# An antibody Fv against a HIT family protein

The binder covers a mixed surface of a HIT family protein from Hyphomicrobiales: a largely polar stretch near the N-terminus, methionine-containing loops, and part of a C-terminal helix.

Target sequence: MQLTDAYDPQNIFARILRDEMPSIRVYEDEMTLAFMDIMPQTPGHVLVIPRAASTNFLTISPEDAAAVMSTAHKLAPAVQHAMQAPGFMVAQLNGSAAGQTVPHYHMHIIPRHEGLEMLGHGTQMADMDELAEIAKRIRAALT

Starting Fv: VH: EVQLVESGGGLVQPGGSLRLSCAASGFNVSYDLIHWVRQAPGKGLEWVGLILPALGLSIYDPKFQDRATISADNSKNTAYLQMNSLRAEDTAVYYCAREYKMNMDYWGQGTLVTVSS VL: DIQMTQSPSSLSASVGDRVTITCRASRDIENYLNWYQQKPGKAPKVLIYYTNKLAEGVPSRFSGSGSGTDYTLTISSLQPEDFATYYCLQNYLMKFTFGQGTKVEIK

Predicted complex (target, then binder):
Amino acid sequence: MQLTDAYDPQNIFARILRDEMPSIRVYEDEMTLAFMDIMPQTPGHVLVIPRAASTNFLTISPEDAAAVMSTAHKLAPAVQHAMQAPGFMVAQLNGSAAGQTVPHYHMHIIPRHEGLEMLGHGTQMADMDELAEIAKRIRAALT
Amino acid sequence: EVQLVESGGGLVQPGGSLRLSCAASGFNVSYDLIHWVRQAPGKGLEWVGLILPALGLSIYDPKFQDRATISADNSKNTAYLQMNSLRAEDTAVYYCAREYKMNMDYWGQGTLVTVSS
Amino acid sequence: DIQMTQSPSSLSASVGDRVTITCRASRDIENYLNWYQQKPGKAPKVLIYYTNKLAEGVPSRFSGSGSGTDYTLTISSLQPEDFATYYCLQNYLMKFTFGQGTKVEIK
């Protein structure tokens, strides 16, 4: 995918937003949605997306980008606590050259532990029962 | 018009392998879940697995995890089920189905696989 | 994993009867439960998804209800074309399990 590609409304995240695909949600508000990555780089990997149709960082409005960052800032402590992680990444990837695989703007929150390597995107599906349990812990940590 | 057509069924010996095709038309296989479901003669429906080509994601019932492979060729708009180490109990009609909005809304007519010596 | 127990395995009914079929899951499936109809020699056809949502083109005499582990398909007034086998399917957490089926036969 190229940085100049038109938004594709059939992408998986757009379908999640329309309730056409299942997701394990951990937070949502008027402008954003956060859910568990089912092919996580590490356990507890969360995605934060705008509800607005934006392909990448070049096309997202400043207001929507700020909302995504605000949601990520709120979620990071909850993810850290749920995973007892000594560190975490907050990252975004723009264009396939940088590793973007879904053409809907998204921010990653990736827990990190010493000695654990990150898995590549799409290499291993999570155990869905474990993922649901992690999501419960994240949601509990937000309240 | 959405259609799914299964093919590749037939007679195989125990221990053999088979590759089934699910040719889709009227929609893009890359963006939908494609399921494989089978039905032994006189028996109920049994879920085998699925593919979501856009994510490179294949999921299997644990019963088939070690001998089934589901793949897709987006240029042919076709999904595939490869089954190895076939047994008599694998005799069934095999269906493919599209999942859209969390239900299997379109099904093929099925292809019969018979495992017999 | 998630087991589905469907009952009854068969029933006999007359045109105009109210028919009730139940499915019980081995754990809470959070309403991720679909219903399918299958006639002899045909592929299944979806009737109900997400417990109570009617699929496109399905007559309103079909309805679904339930929560947690217990789910029900109801046919309010059985028609001649409703004599078929019915299956529930749970689709919770990207896991998929059919019930054993319920054959509805003419009395």

All structures and binding effects here are computed estimates that only experiments could confirm. Numbering is sequential along each chain and follows no antibody scheme. Binder residues are marked VH or VL, and unmarked residues belong to the target. Each variant is made from, and compared with, the parent sequence, meaning the best design up to that point.

## The N-terminal edge and the methionine patches

The VH Y31T variant's affinity probably stays level with the parent sequence. In CDR-H1, the tyrosine hydrogen-bonds to D8, rests against Q10 and makes a backbone hydrogen bond to R15. Threonine keeps the Q10 and R15 contacts but loses D8, suggesting that this bond adds little. The tyrosine stays.

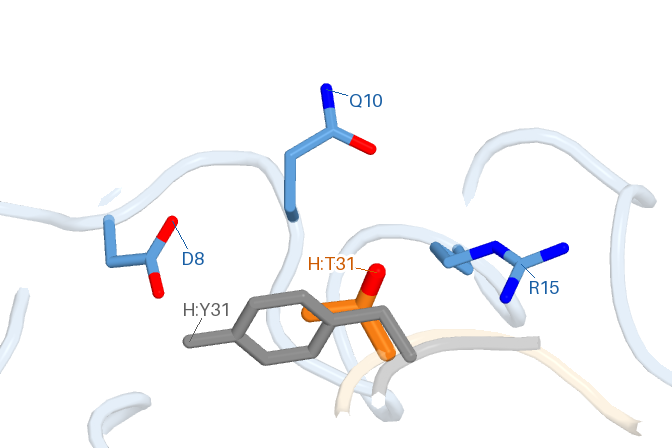
VH Y31T beside D8, Q10 and R15, with the old side chain gray, the new one orange and target residues blue. Only one of the repeated predictions is pictured each time, with dashes for its possible hydrogen bonds; some don't hold up in repeat predictions, and the text doesn't count them.

The VH L57F variant is predicted to lose a great deal of affinity. This CDR-H2 leucine lies against M39 and M125, a natural nonpolar pairing. The phenylalanine cannot be placed reliably, so its contacts are unknown. The ring may be too bulky for the site, and the change is dropped.

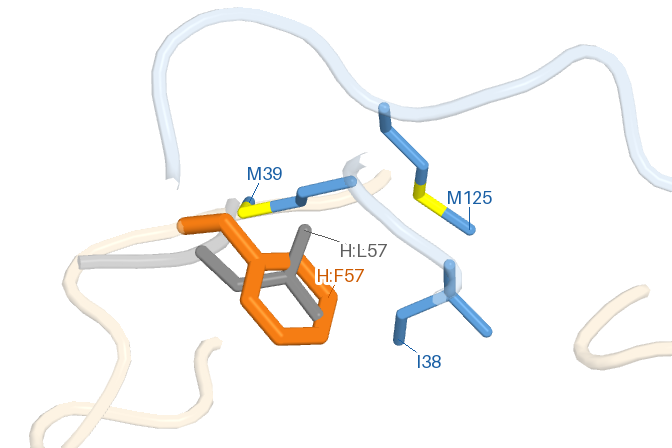
VH L57F with target residues I38, M39 and M125.

VL L93F seems to hurt predicted binding severely. The CDR-L3 leucine touches I24 and the helix residues M128 and A132. Here too, the modelled position of the phenylalanine is uncertain. A rigid ring may fit this hydrophobic patch poorly, although no contacts are available to show it. Leucine is retained.

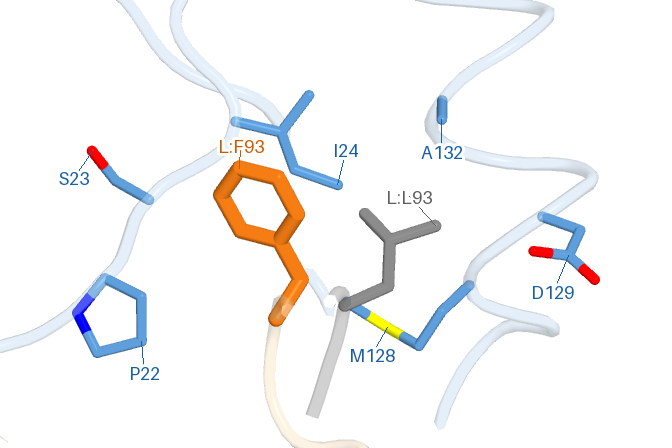
VL L93F with P22, S23, I24, M128, D129 and A132.

The VH L57T variant's affinity probably sinks below the parent sequence. Threonine still reaches M39 and M125, while VH L55 gains I38 and VL M94 gains P22, so the contacts alone do not explain the loss. A shorter, more polar side chain plausibly covers the methionines less well. With the phenylalanine result, this suggests a site that is selective for size and shape, and leucine stays.

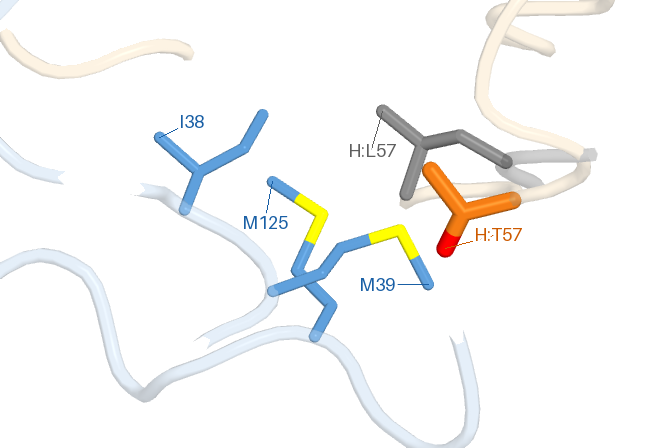
VH L57T with I38, M39 and M125.

## CDR-H3 and the acidic loop

The VH M102H variant is predicted to gain affinity. The methionine makes only nonpolar contacts, with M21 and P22. Histidine keeps M21, lies against D19, and hydrogen-bonds to both the side chain and the backbone of that aspartate. Elsewhere, VL M94 gains P22 and VL L93 loses I24. The gain likely comes from giving the acidic loop a hydrogen-bonding partner that can also pack. This variant becomes the parent sequence.

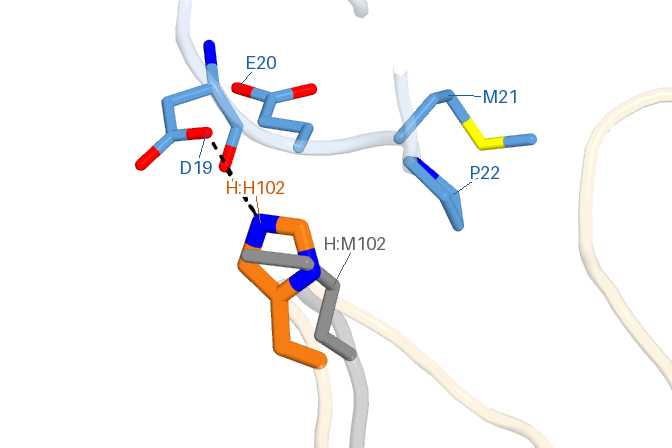
VH M102H with D19, E20, M21 and P22.

VH Y100F seems to help predicted binding. In the parent sequence, the tyrosine touches R15 and E20 and hydrogen-bonds to E20, whereas phenylalanine keeps only the packing against E20. VL M94 gains M125, but VH H102 loses M21 and VH Y31 loses its backbone bond to R15. These shifts do not readily explain an improvement. One possibility is that the hydroxyl costs more to strip of water than its bond returns. The change is carried forward.

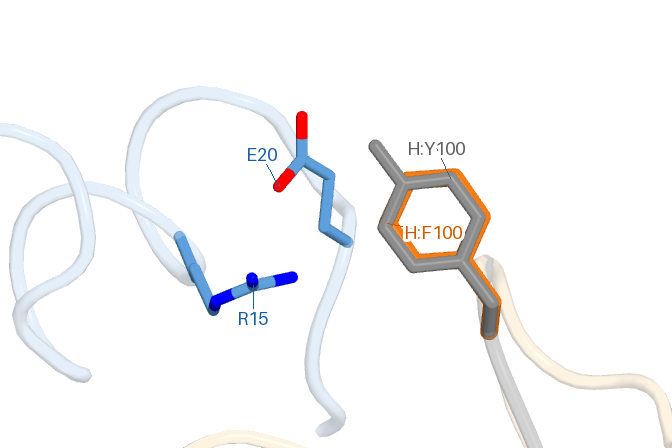
VH Y100F with R15 and E20.

## The VH loops around I12 and E20

The affinity of the variant combining VH L52F and VH L55F probably falls below the parent sequence. In CDR-H2, VH L52 touches M21 and VH L55 touches I12. The rings reach further, VH F52 adding I12 and P22, and VH F55 adding I38 and M39. VH Y31 regains its bond to R15, but VL L93 loses D129 and VL M94 loses M125. The added bulk may shift the Fv at the expense of VL, though neither change can be blamed alone. Both are discarded.

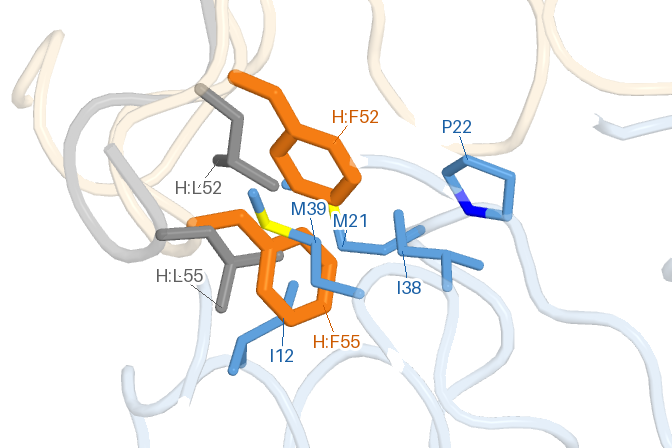
VH L52F and VH L55F with I12, M21, P22, I38 and M39.

The VH K101N variant is predicted to lose affinity. The CDR-H3 lysine lies along E20, and their backbones share a hydrogen bond. Asparagine preserves that bond but loses the packing, and VL M94 again leaves M125. Lysine's long side chain, and perhaps its charge near an acidic loop, appears useful and is kept.

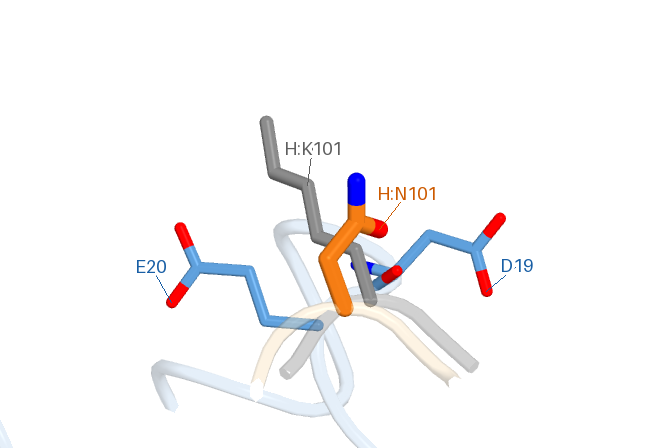
VH K101N with D19 and E20.

Together, VH L55T and VH F100N seem to hurt predicted binding badly. The threonine only grazes I12, and the asparagine trades the ring's packing against E20 for a hydrogen bond to R15. VL M94 also loses M125. The new bond evidently fails to offset the lost nonpolar surface, but the share of each change is unresolved. Neither is adopted.

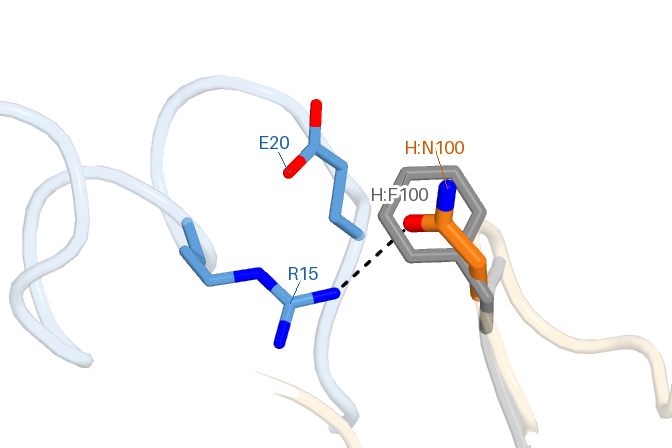
VH F100N with R15 and E20.

The VH Y31N variant's affinity probably matches the parent sequence. Here the tyrosine hydrogen-bonds to D8 and touches Q10, N11 and R15. Asparagine contacts only Q10, including a hydrogen bond to its backbone. As with threonine, a much smaller residue serves about equally well, suggesting a tolerant position. The parent sequence is unchanged.

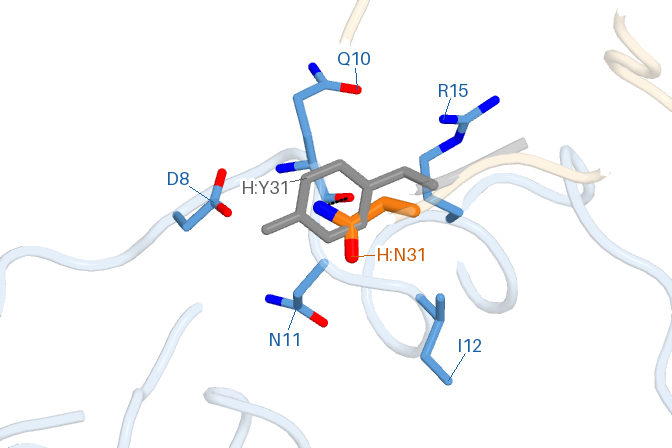
VH Y31N with D8, Q10, N11, I12 and R15.

## The loop from E20 to P22

The variant with VH M104F and VL F96Y is predicted to gain affinity. VH position 104, in CDR-H3, has no consistent target contact before or after. In CDR-L3, the phenylalanine likewise has none, and the tyrosine only brushes P22. VL L93 recovers I24, while VL M94 loses M125. Direct contacts explain little, so the pair may act by supporting the loops where VH meets VL. Both changes enter the parent sequence, with their separate effects unknown.

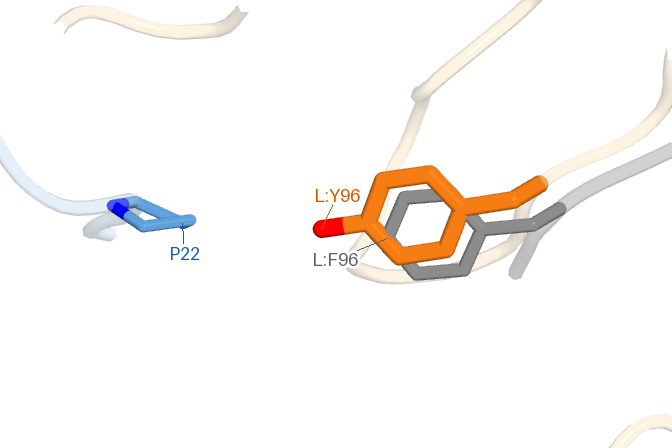
VL F96Y with target residue P22.

VH F100K seems to hurt predicted binding. Lysine touches E20 as the ring does, but it brings a positive charge close to R15. Repulsion is a likely cause, and it shows why a nearby glutamate is not reason enough to add a cation. Phenylalanine remains.

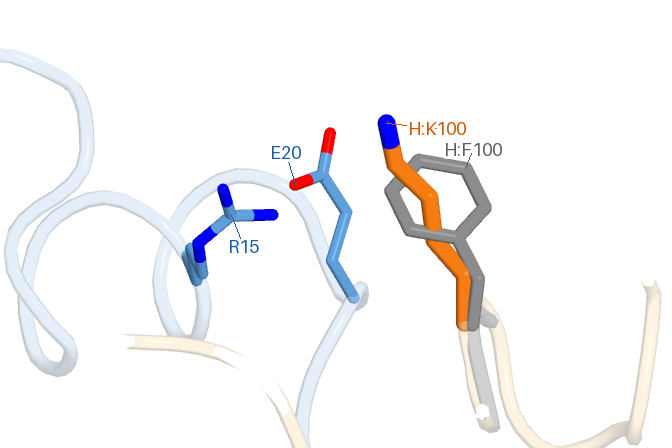
VH F100K with R15 and E20.

The VH L33S variant's affinity probably drops below the parent sequence. This CDR-H1 leucine covers M21 and P22, whereas serine scarcely reaches M21, and VH L57 also loses M39. The small polar residue likely leaves a hydrophobic patch underfilled, so leucine is kept.

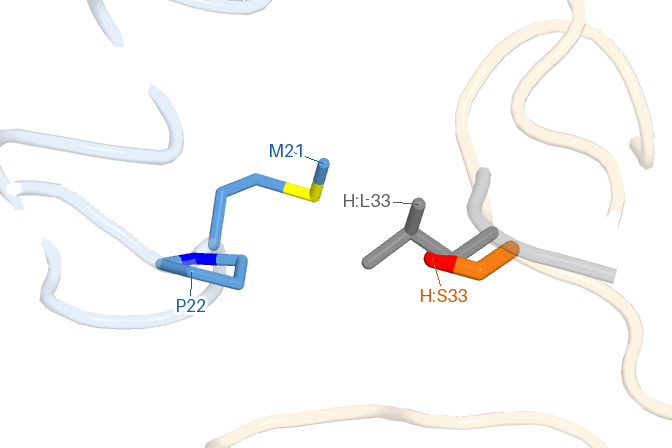
VH L33S with M21 and P22.

The variant with VH K101R and VL Y96H is predicted to lose affinity. Arginine keeps the lysine's backbone bond and packing with E20 and adds a salt bridge to it. Histidine gives up the tyrosine's light touch on P22. The visible contacts do not account for the decline, which could arise from arginine's bulk or from weaker loop support at VL position 96. Both changes are set aside.

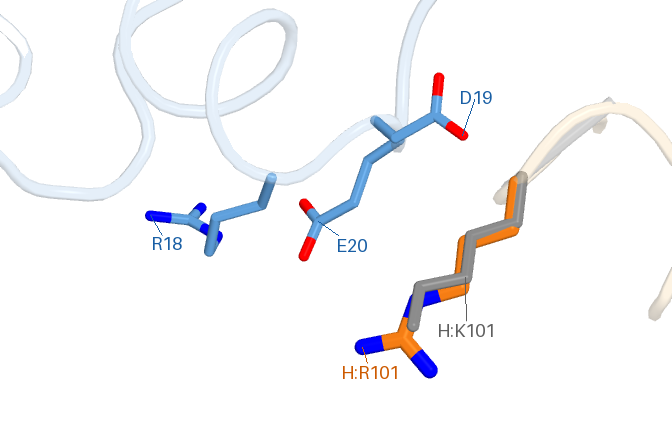
VH K101R with R18, D19 and E20.

## The C-terminal helix and the N-terminal stretch

VH L57E with VL L93T seems to hurt predicted binding greatly. Glutamate still meets M39 and M125, placing a charge against nonpolar side chains. Threonine keeps M128 and A132 but loses I24. VH I59 gains M128 and VH H102 gains P22, yet the histidine's bond to the D19 backbone and the VL R27 salt bridge to D129 disappear, and VL D1 nears the like-charged D129. Poorer packing and electrostatics may both contribute. The changes cannot be separated, and neither is kept.

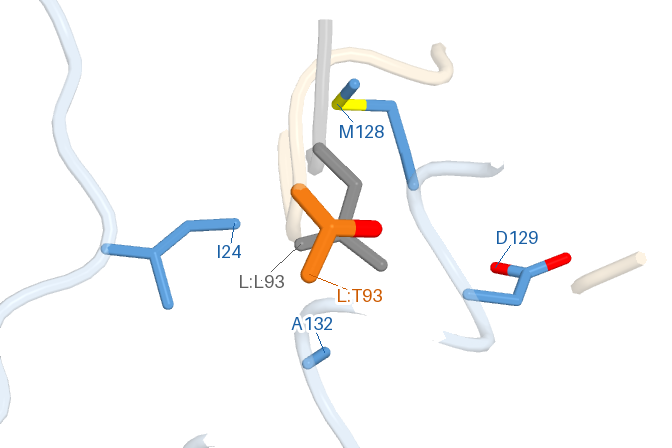
VL L93T with I24, M128, D129 and A132.

The VH Y31H variant's affinity probably stays level with the parent sequence. Histidine keeps the Q10 contact and the backbone bond to R15 but loses N11, while VH L55 gains M39. This again suggests that the side chain here matters little, and tyrosine stays.

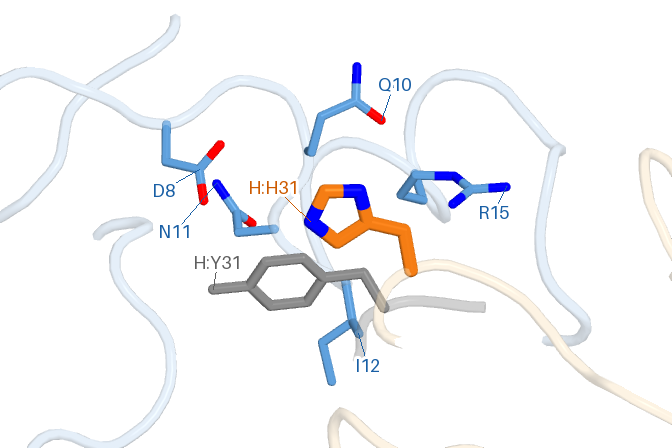
VH Y31H with D8, Q10, N11, I12 and R15.

The variant with VH F100H and VH H102N is predicted to lose much of its affinity. VH H100 lies against E20 as the phenylalanine does, but VH N102 makes no lasting contact, giving up the packing and hydrogen bonds with D19. That loss is the more visible explanation, although the more polar ring at VH position 100 may also contribute. The pair is not adopted.

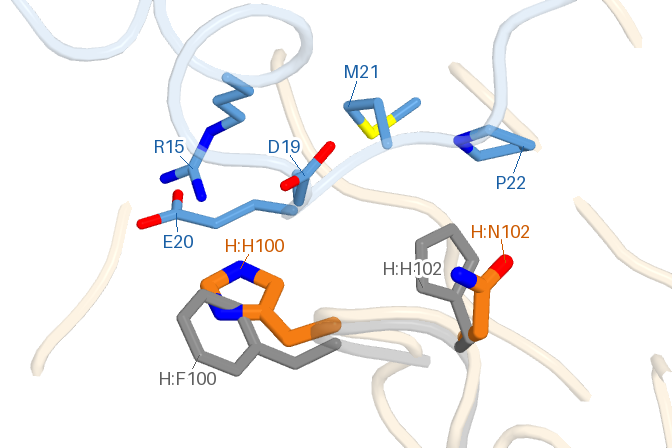
VH F100H and VH H102N with R15, D19, E20, M21 and P22.

## What the target favors

The best design carries VH Y100F, VH M102H, VH M104F and VL F96Y. Its modelled interface is confident, and its predicted binding is far better than that of the starting Fv.

Final Fv: VH: EVQLVESGGGLVQPGGSLRLSCAASGFNVSYDLIHWVRQAPGKGLEWVGLILPALGLSIYDPKFQDRATISADNSKNTAYLQMNSLRAEDTAVYYCAREFKHNFDYWGQGTLVTVSS VL: DIQMTQSPSSLSASVGDRVTITCRASRDIENYLNWYQQKPGKAPKVLIYYTNKLAEGVPSRFSGSGSGTDYTLTISSLQPEDFATYYCLQNYLMKYTFGQGTKVEIK

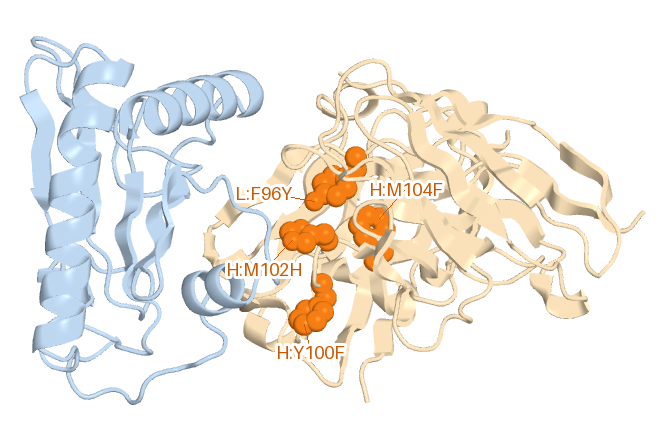
The final complex, with the target pale blue, the binder pale orange and side chains that differ from the start as orange spheres.

At the acidic loop, the predictions favor histidine at VH 102 to hydrogen-bond with D19, and phenylalanine at VH 100 and lysine at VH 101 to lie against E20. They also favor VH F104 and VL Y96 as a pair, despite little direct contact.

On the hydrophobic patches, they favor leucine: VH L33 on M21 and P22, VH L57 on M39 and M125, and VL L93 on I24, M128 and A132. The same appears true of VH L52 on M21 and VH L55 on I12, though these are tested only in combinations. Salt bridges from VH D32 to R15, and from VL R27 and VL K95 to D129, are present in both the starting and final models but are not tested directly. VH position 31 accepts tyrosine, threonine, asparagine or histidine about equally.

The predictions argue against replacing these leucines with aromatic or polar residues, and against a positive charge at VH 100 beside R15. An added hydrogen bond or salt bridge does not by itself signal a better design on this surface.